Biochemist: The target is an EthD domain-containing protein from Talaromyces marneffei: MAKGILYILVSPGQEVSTEQVHTWFTTTKSSIPGLLATSTYSAIDDQKPEHLAVERVFRTLALQPGPDLPAQDYNDWYEQEHIPLLSEVPGWLKSTRWVLKQATSSKHSNELGGKGLSNFLSVHEWESMASFKTEEFKRATNTPWRDRIIPKLDKSLEERRNFGKGRRI

The starting binder is a nanobody, numbered sequentially along its chain: EVQLVESGGGVVQPGGSLRLSCVASRITVEDIDMAWYRQTPGNQRDWLATIEESGKLDYADSVKGRFTVSRDNAKNTVYLQMNSLRPEDTALYYCRDELDEYWGQGTLVTVSS

Predicted starting complex, target first:
Amino acid sequence: MAKGILYILVSPGQEVSTEQVHTWFTTTKSSIPGLLATSTYSAIDDQKPEHLAVERVFRTLALQPGPDLPAQDYNDWYEQEHIPLLSEVPGWLKSTRWVLKQATSSKHSNELGGKGLSNFLSVHEWESMASFKTEEFKRATNTPWRDRIIPKLDKSLEERRNFGKGRRI
Amino acid sequence: EVQLVESGGGVVQPGGSLRLSCVASRITVEDIDMAWYRQTPGNQRDWLATIEESGKLDYADSVKGRFTVSRDNAKNTVYLQMNSLRPEDTALYYCRDELDEYWGQGTLVTVSS
């Protein structure tokens, strides 16, 4: 059986504390057979940079090729150009790609809005937000091949998140 | 979803001035690096100027002293003031969210006598 990733996005309600979420995860991960490694990160998309020192950044992109973009063309771009260029960016640590196998949610179906899910997930790990200011990153995200790919994605299924691991006080 | 809308392009004579605007939605321009690029037919987009979240400004040598990037945080808008325009400044001008790599649709600037 092939190795995979379990990507868990937690959006706690108003009555659930951060401590309760951490306790749940700590308890639950010990019960998962075949678990090789875990990492926990907090979303930073809505936080101002000056309020949080961020030492590790995970960027996740759930992307869906639209009807005018064959999945093979999207995969070829990502594997032959995009990741190789990102790997040359100062501060790049790791990039992995995943294909959706199964998804479940505790939310009601109307909370999902009837929205489908993207088939492809890319996970990029960076030393800090400083990588995104580099000339290498600007070049990796400004290529003719990328310009042919990105406009053909299904924007209604796009999910993009930045997660950080803050410095402990 | 993030949207960036450029405006202010047009036709101007050499030596003239234009001010481009980029109105953002679903992001806060104060919190991220925003940039201007331009593109001529058959070429990649060239970086022109950046305003960092901190307020730090940076310019490409080709436009330094002639172009000024600024922002109005209350209007969630970034500006590019272009002075002393030259025929080689004729291009499609884009603003960009440098963090999440979103582009606007561009606004055309034509410098012609």

How does it sit?

Structural biologist: The predictions give it no dependable position on the target. Every structure and binding effect here is computed, and none of these binders has been made or assayed.

Biochemist: Take a mutant with glutamate in place of Asp33 in CDR1, plus tyrosine in place of Glu101 and tryptophan in place of Tyr102 in CDR3.

Structural biologist: The old residues have no reliable contacts. Predicted binding is reduced, and the added aromatic rings bring no settled placement. The start remains the baseline.

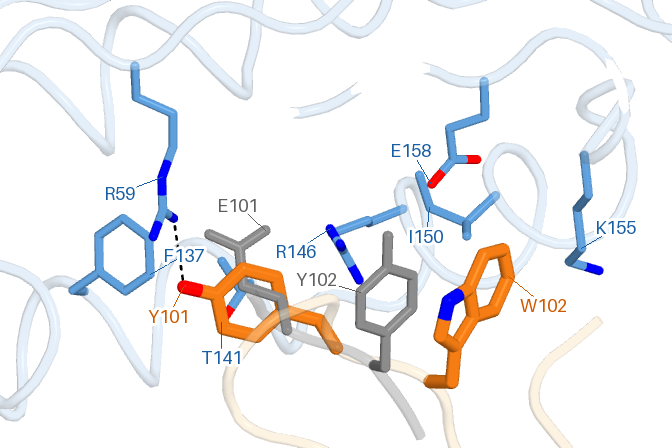
Tyrosine in place of Glu101 and tryptophan in place of Tyr102, with target Arg59, Phe137, Arg146 and Glu158; old side chains are gray, new ones orange and target residues blue. The close-ups each come from a single predicted structure, whose polar contacts are dashed; the description keeps to bonds found in a majority of the models.

Biochemist: What about threonine in place of Glu98, also in CDR3, with tryptophan in place of Tyr102?

Structural biologist: Neither original has a known partner. This pair reduces predicted binding, and the placement stays too uncertain to say why.

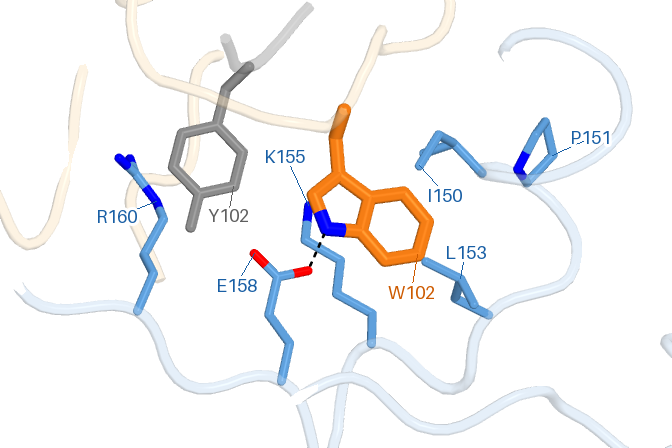
Tryptophan in place of Tyr102, with target Ile150, Pro151, Glu158 and Arg160.

Biochemist: And aspartate in place of Glu98, with tryptophan in place of Glu101?

Structural biologist: Both glutamates lack defined contacts. With one shortened and the other exchanged for a bulky ring, predicted binding is reduced and no clear interface emerges.

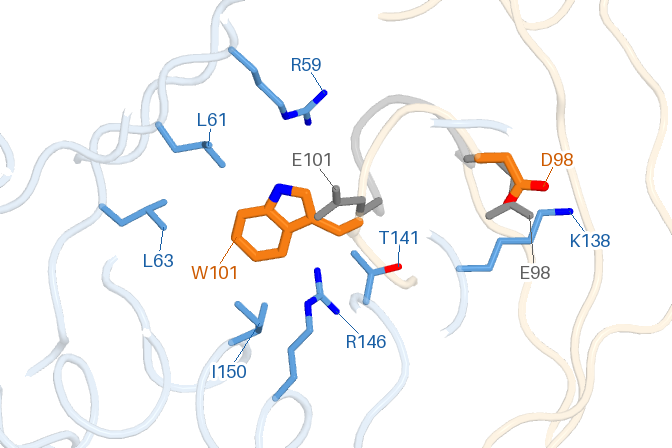
Aspartate in place of Glu98 and tryptophan in place of Glu101, with target Arg59, Lys138, Thr141 and Arg146.

Biochemist: Suppose we have phenylalanine in place of both Asp100 and Tyr102.

Structural biologist: Those CDR3 residues have no established neighbours on the target. Predicted binding is reduced, and the more hydrophobic loop finds no definite site.

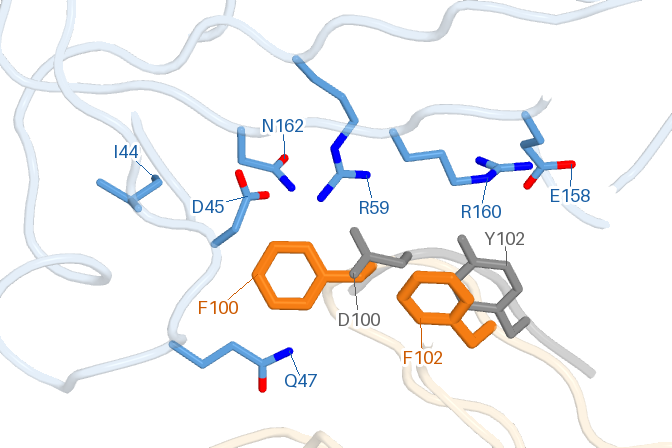
Phenylalanine in place of Asp100 and Tyr102, with target Arg59, Glu158, Arg160 and Asn162.

Biochemist: How about isoleucine in place of Glu98, glutamine in place of Leu99 and histidine in place of Glu101?

Structural biologist: I can't assign contacts to the originals. The mutant, two negative charges lighter, shows reduced predicted binding, with no trustworthy structure to explain it.

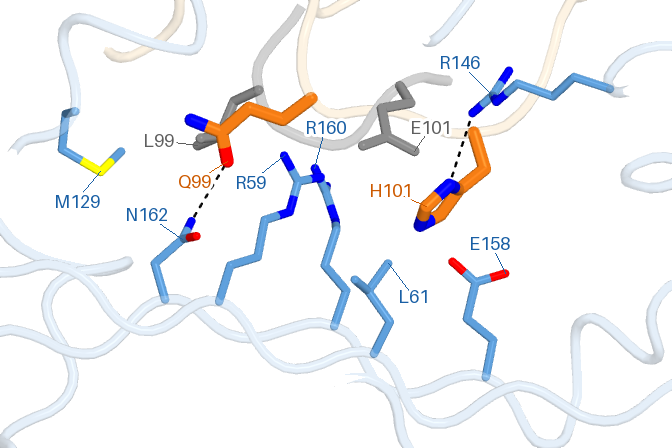
Glutamine in place of Leu99 and histidine in place of Glu101, the old binder laid onto the new pose, with target Arg59, Met129 and Arg146.

Biochemist: In CDR2, what of serine in place of Thr50 and leucine in place of Glu53?

Structural biologist: Their partners are likewise unknown. Predicted binding is reduced and the position is unresolved, so the baseline is still the start.

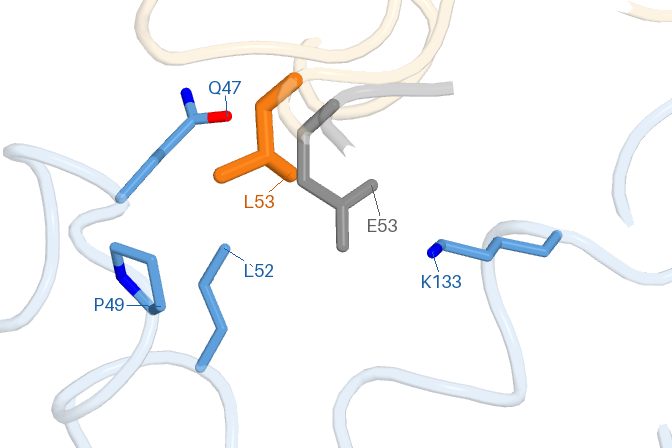
Leucine in place of Glu53, with target Gln47, Pro49, Leu52 and Lys133.

Biochemist: And isoleucine in place of Leu99, with asparagine in place of Asp100?

Structural biologist: Neither old residue has a dependable contact. Predicted binding is improved, and this becomes the baseline, now with a defined position. Ile99 rests against the target's helical Phe132 and Lys133 and makes a backbone hydrogen bond with Arg59, on a target strand. Asn100 hydrogen-bonds to Arg59 and has a backbone bond with target Arg160. A hydrophobic side chain beside a polar amide plausibly anchors CDR3 across helix and strand, though the swaps can't be credited separately.

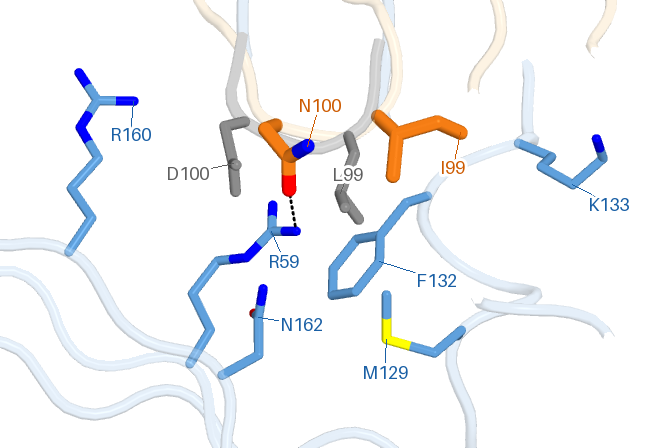
Isoleucine in place of Leu99 and asparagine in place of Asp100, with target Arg59, Phe132, Lys133 and Arg160.

Biochemist: From there, consider valine in place of Ile32, aspartate in place of Glu98 and arginine in place of Tyr102.

Structural biologist: Ile32, in CDR1, has no lasting target contact. Glu98 forms a salt bridge with target Lys138, and Tyr102 lies against target Arg160. The trio improves predicted binding and is carried forward. Val32 also lacks a steady partner, Asp98 keeps the bridge, and Arg102 gains one with Glu158 in a target loop. That new charge pair may outweigh repulsion from nearby Arg160, but no mutant isolates it.

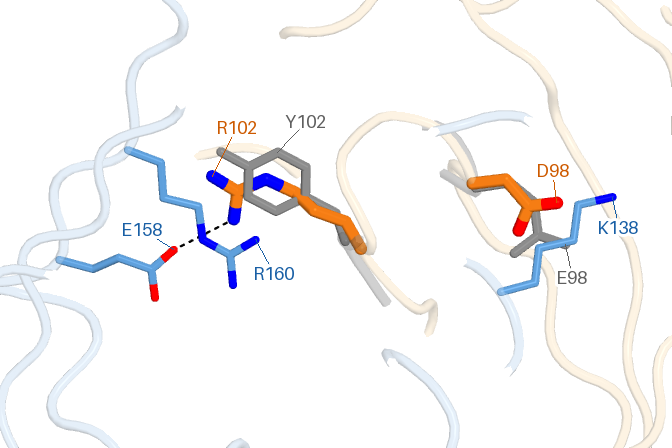
Aspartate in place of Glu98 and arginine in place of Tyr102, with target Lys138, Glu158 and Arg160.

Biochemist: What happens with threonine in place of both Arg96 and Glu101?

Structural biologist: Arg96, in CDR3, hydrogen-bonds to the side chain and backbone of target Thr141, despite the like charge of target Arg146 nearby. Glu101 bridges to Arg59 and Arg146 and touches target Phe137 and Thr141. Predicted binding is sharply reduced, and the defined placement disappears. Threonine may be too short to stand in for Arg96, though either swap could be responsible.

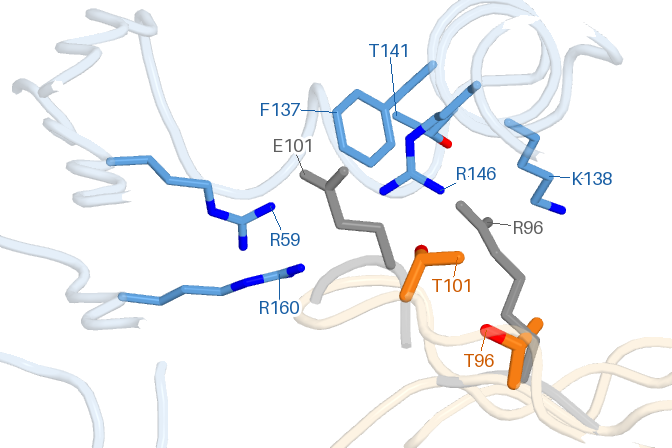
Threonine in place of Arg96 and Glu101, the mutant laid onto the earlier pose, with target Arg59, Phe137, Thr141 and Arg146.

Biochemist: And glutamate in place of Asp33, with threonine in place of Asn100?

Structural biologist: In the baseline, Asp33 pairs with target Lys133, while Asn100 bonds to Arg59 and Arg160. There is a large reduction in predicted binding, and the nanobody's position becomes uncertain. Perhaps threonine can't reproduce the amide's hydrogen bonding, or the longer acid fits poorly.

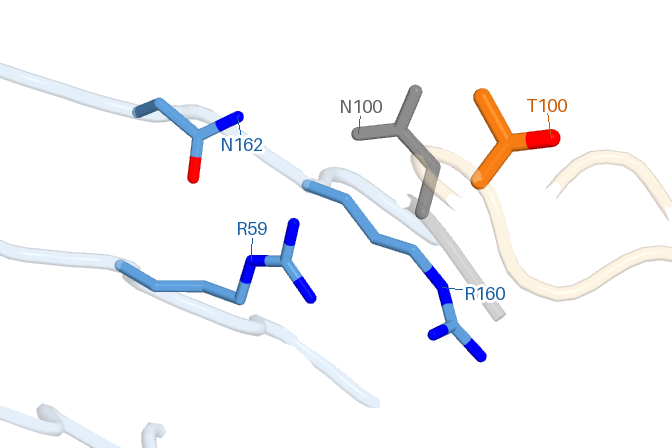
Threonine in place of Asn100, with target Arg59, Arg160 and Asn162.

Biochemist: How about aspartate in place of Glu53 and alanine in place of Glu101?

Structural biologist: Glu53 makes a salt bridge with target Lys133. Glu101 has its two, with Arg59 and Arg146, and lies against Phe137 and Thr141. Predicted binding is greatly improved, making this the baseline. Asp53 keeps its bridge. Ala101 loses both, but still touches Phe137 and Thr141 and gains a backbone hydrogen bond with Arg146. The binder's Glu30 also picks up target Lys48. A methyl group may let the loop nestle closer without the cost of stripping water from a charge, although Asp53 could contribute too.

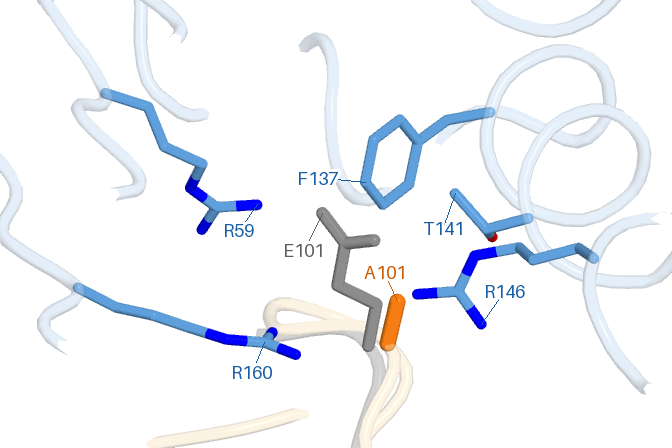
Alanine in place of Glu101, with target Arg59, Phe137, Thr141 and Arg146.

Biochemist: What about glutamate in place of Asp33, and serine in place of both Asp53 and Arg96?

Structural biologist: Both aspartates pair with target Lys133, and Arg96 holds Thr141. Here predicted binding is greatly reduced. Glu33 keeps its bridge, but Ser96 has no stable partner. Ser53 instead touches target Lys48 and, like the binder's Ser54, hydrogen-bonds to target Glu50, while Ile99 reaches target Pro49. The binder's Glu30 loses its Lys48 bridge, Asp98 its packing against Lys138, and framework Gln44 its contact with target Pro144. The nanobody seems to shift once those anchors are gone.

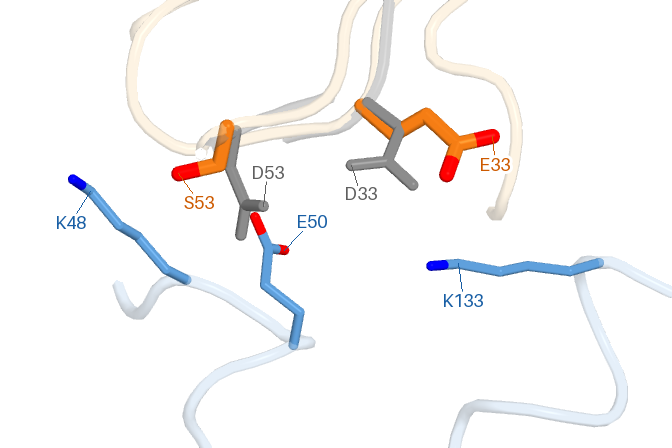
Glutamate in place of Asp33 and serine in place of Asp53, the old binder laid onto the new pose, with target Lys48, Glu50 and Lys133.

Biochemist: Suppose it is tryptophan in place of Asp53 and methionine in place of Ile99.

Structural biologist: Asp53 bridges to Lys133, and Ile99 meets Phe132 and has its backbone bond with Arg59. The pair leaves predicted binding much reduced, with no reliable placement. Tryptophan removes a charge partner and adds bulk, and methionine is more flexible than isoleucine, so either might unsettle the interface.

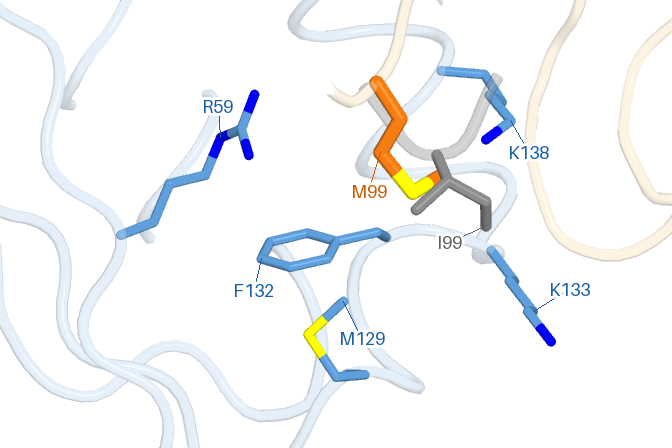
Methionine in place of Ile99, with target Arg59, Met129, Phe132 and Lys133.

Biochemist: And leucine in place of both Asp31 and Ile99?

Structural biologist: Asp31, in CDR1, leans on target Lys48, and Ile99 contacts Phe132 and Arg59. Predicted binding is reduced. Yet Leu31 touches target Asp46 as well as Lys48, and Leu99 keeps the old contacts and adds target Met129. Elsewhere, Glu30 rests on Lys48, Asp53 meets Pro49, and Asn100 bonds to target Asn162. These gains don't explain the result, though leucine may be a poor match for the charged surroundings of position 31.

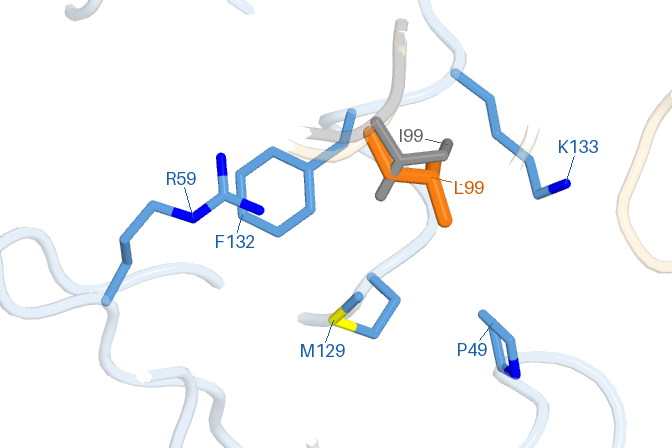
Leucine in place of Ile99, with target Arg59, Met129 and Phe132.

Biochemist: What of histidine in place of Arg96 and glutamine in place of Arg102?

Structural biologist: Arg96 bonds to Thr141 and Arg102 pairs with Glu158, each near a target arginine. Predicted binding is strongly reduced. His96 makes no steady contact, and Gln102 touches Arg160 but loses the salt bridge. Asn100 gains a bond to Asn162 and loses its backbone bond with Arg160. Relieving the like charges apparently doesn't repay the lost interactions.

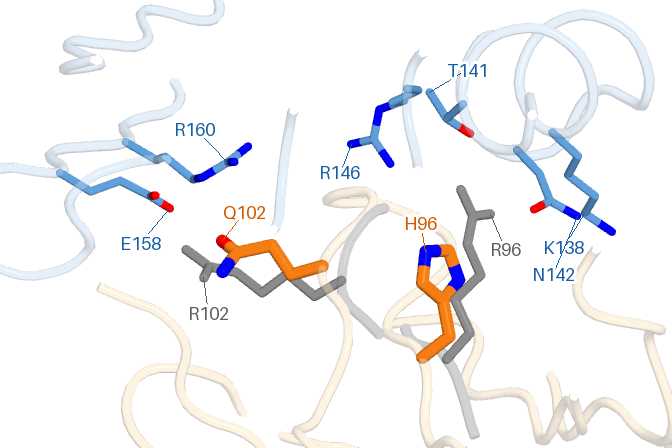
Histidine in place of Arg96 and glutamine in place of Arg102, with target Thr141, Arg146, Glu158 and Arg160.

Biochemist: So which design is best overall?

Structural biologist: The baseline carrying Val32, Asp53, Asp98, Ile99, Asn100, Ala101 and Arg102. Its interface is confidently modelled, and predicted binding is greatly improved over the start. Its sequence is: EVQLVESGGGVVQPGGSLRLSCVASRITVEDVDMAWYRQTPGNQRDWLATIEDSGKLDYADSVKGRFTVSRDNAKNTVYLQMNSLRPEDTALYYCRDDINARWGQGTLVTVSS

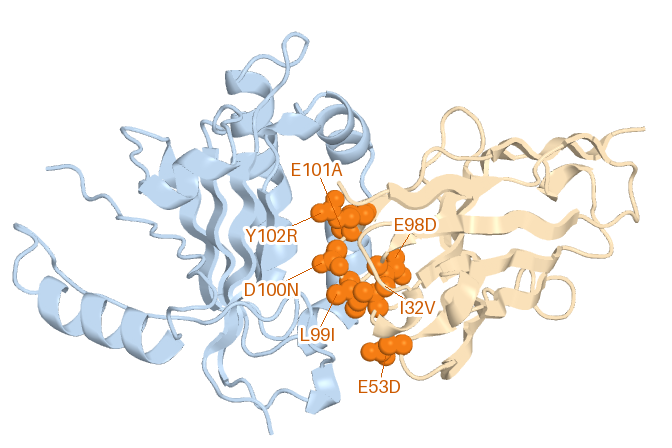
The whole final complex, target pale blue and binder pale orange, with side chains that differ from the start as orange spheres.

Biochemist: What does this target want from a binder?

Structural biologist: The predictions favor acids facing its lysines: Glu30 at Lys48, Asp33 and Asp53 at Lys133, and Asp98 at Lys138. In CDR3 they favor Arg96 reaching Thr141, hydrophobic Ile99 against Phe132, an amide at 100 for Arg59, a small residue at 101 against Phe137 and Thr141, and Arg102 for Glu158. The framework contributes too, with Gln44, Arg45 and Trp103 meeting target Asn142, and Arg45 pairing with target Asp147.

They disfavor mutants that shorten Arg96, replace Asn100 with threonine, or remove the charge at 31, 53 or 102. Since every swap comes in company, these preferences are inferences. Extra contacts alone don't ensure better predicted binding, and not every salt bridge needs keeping.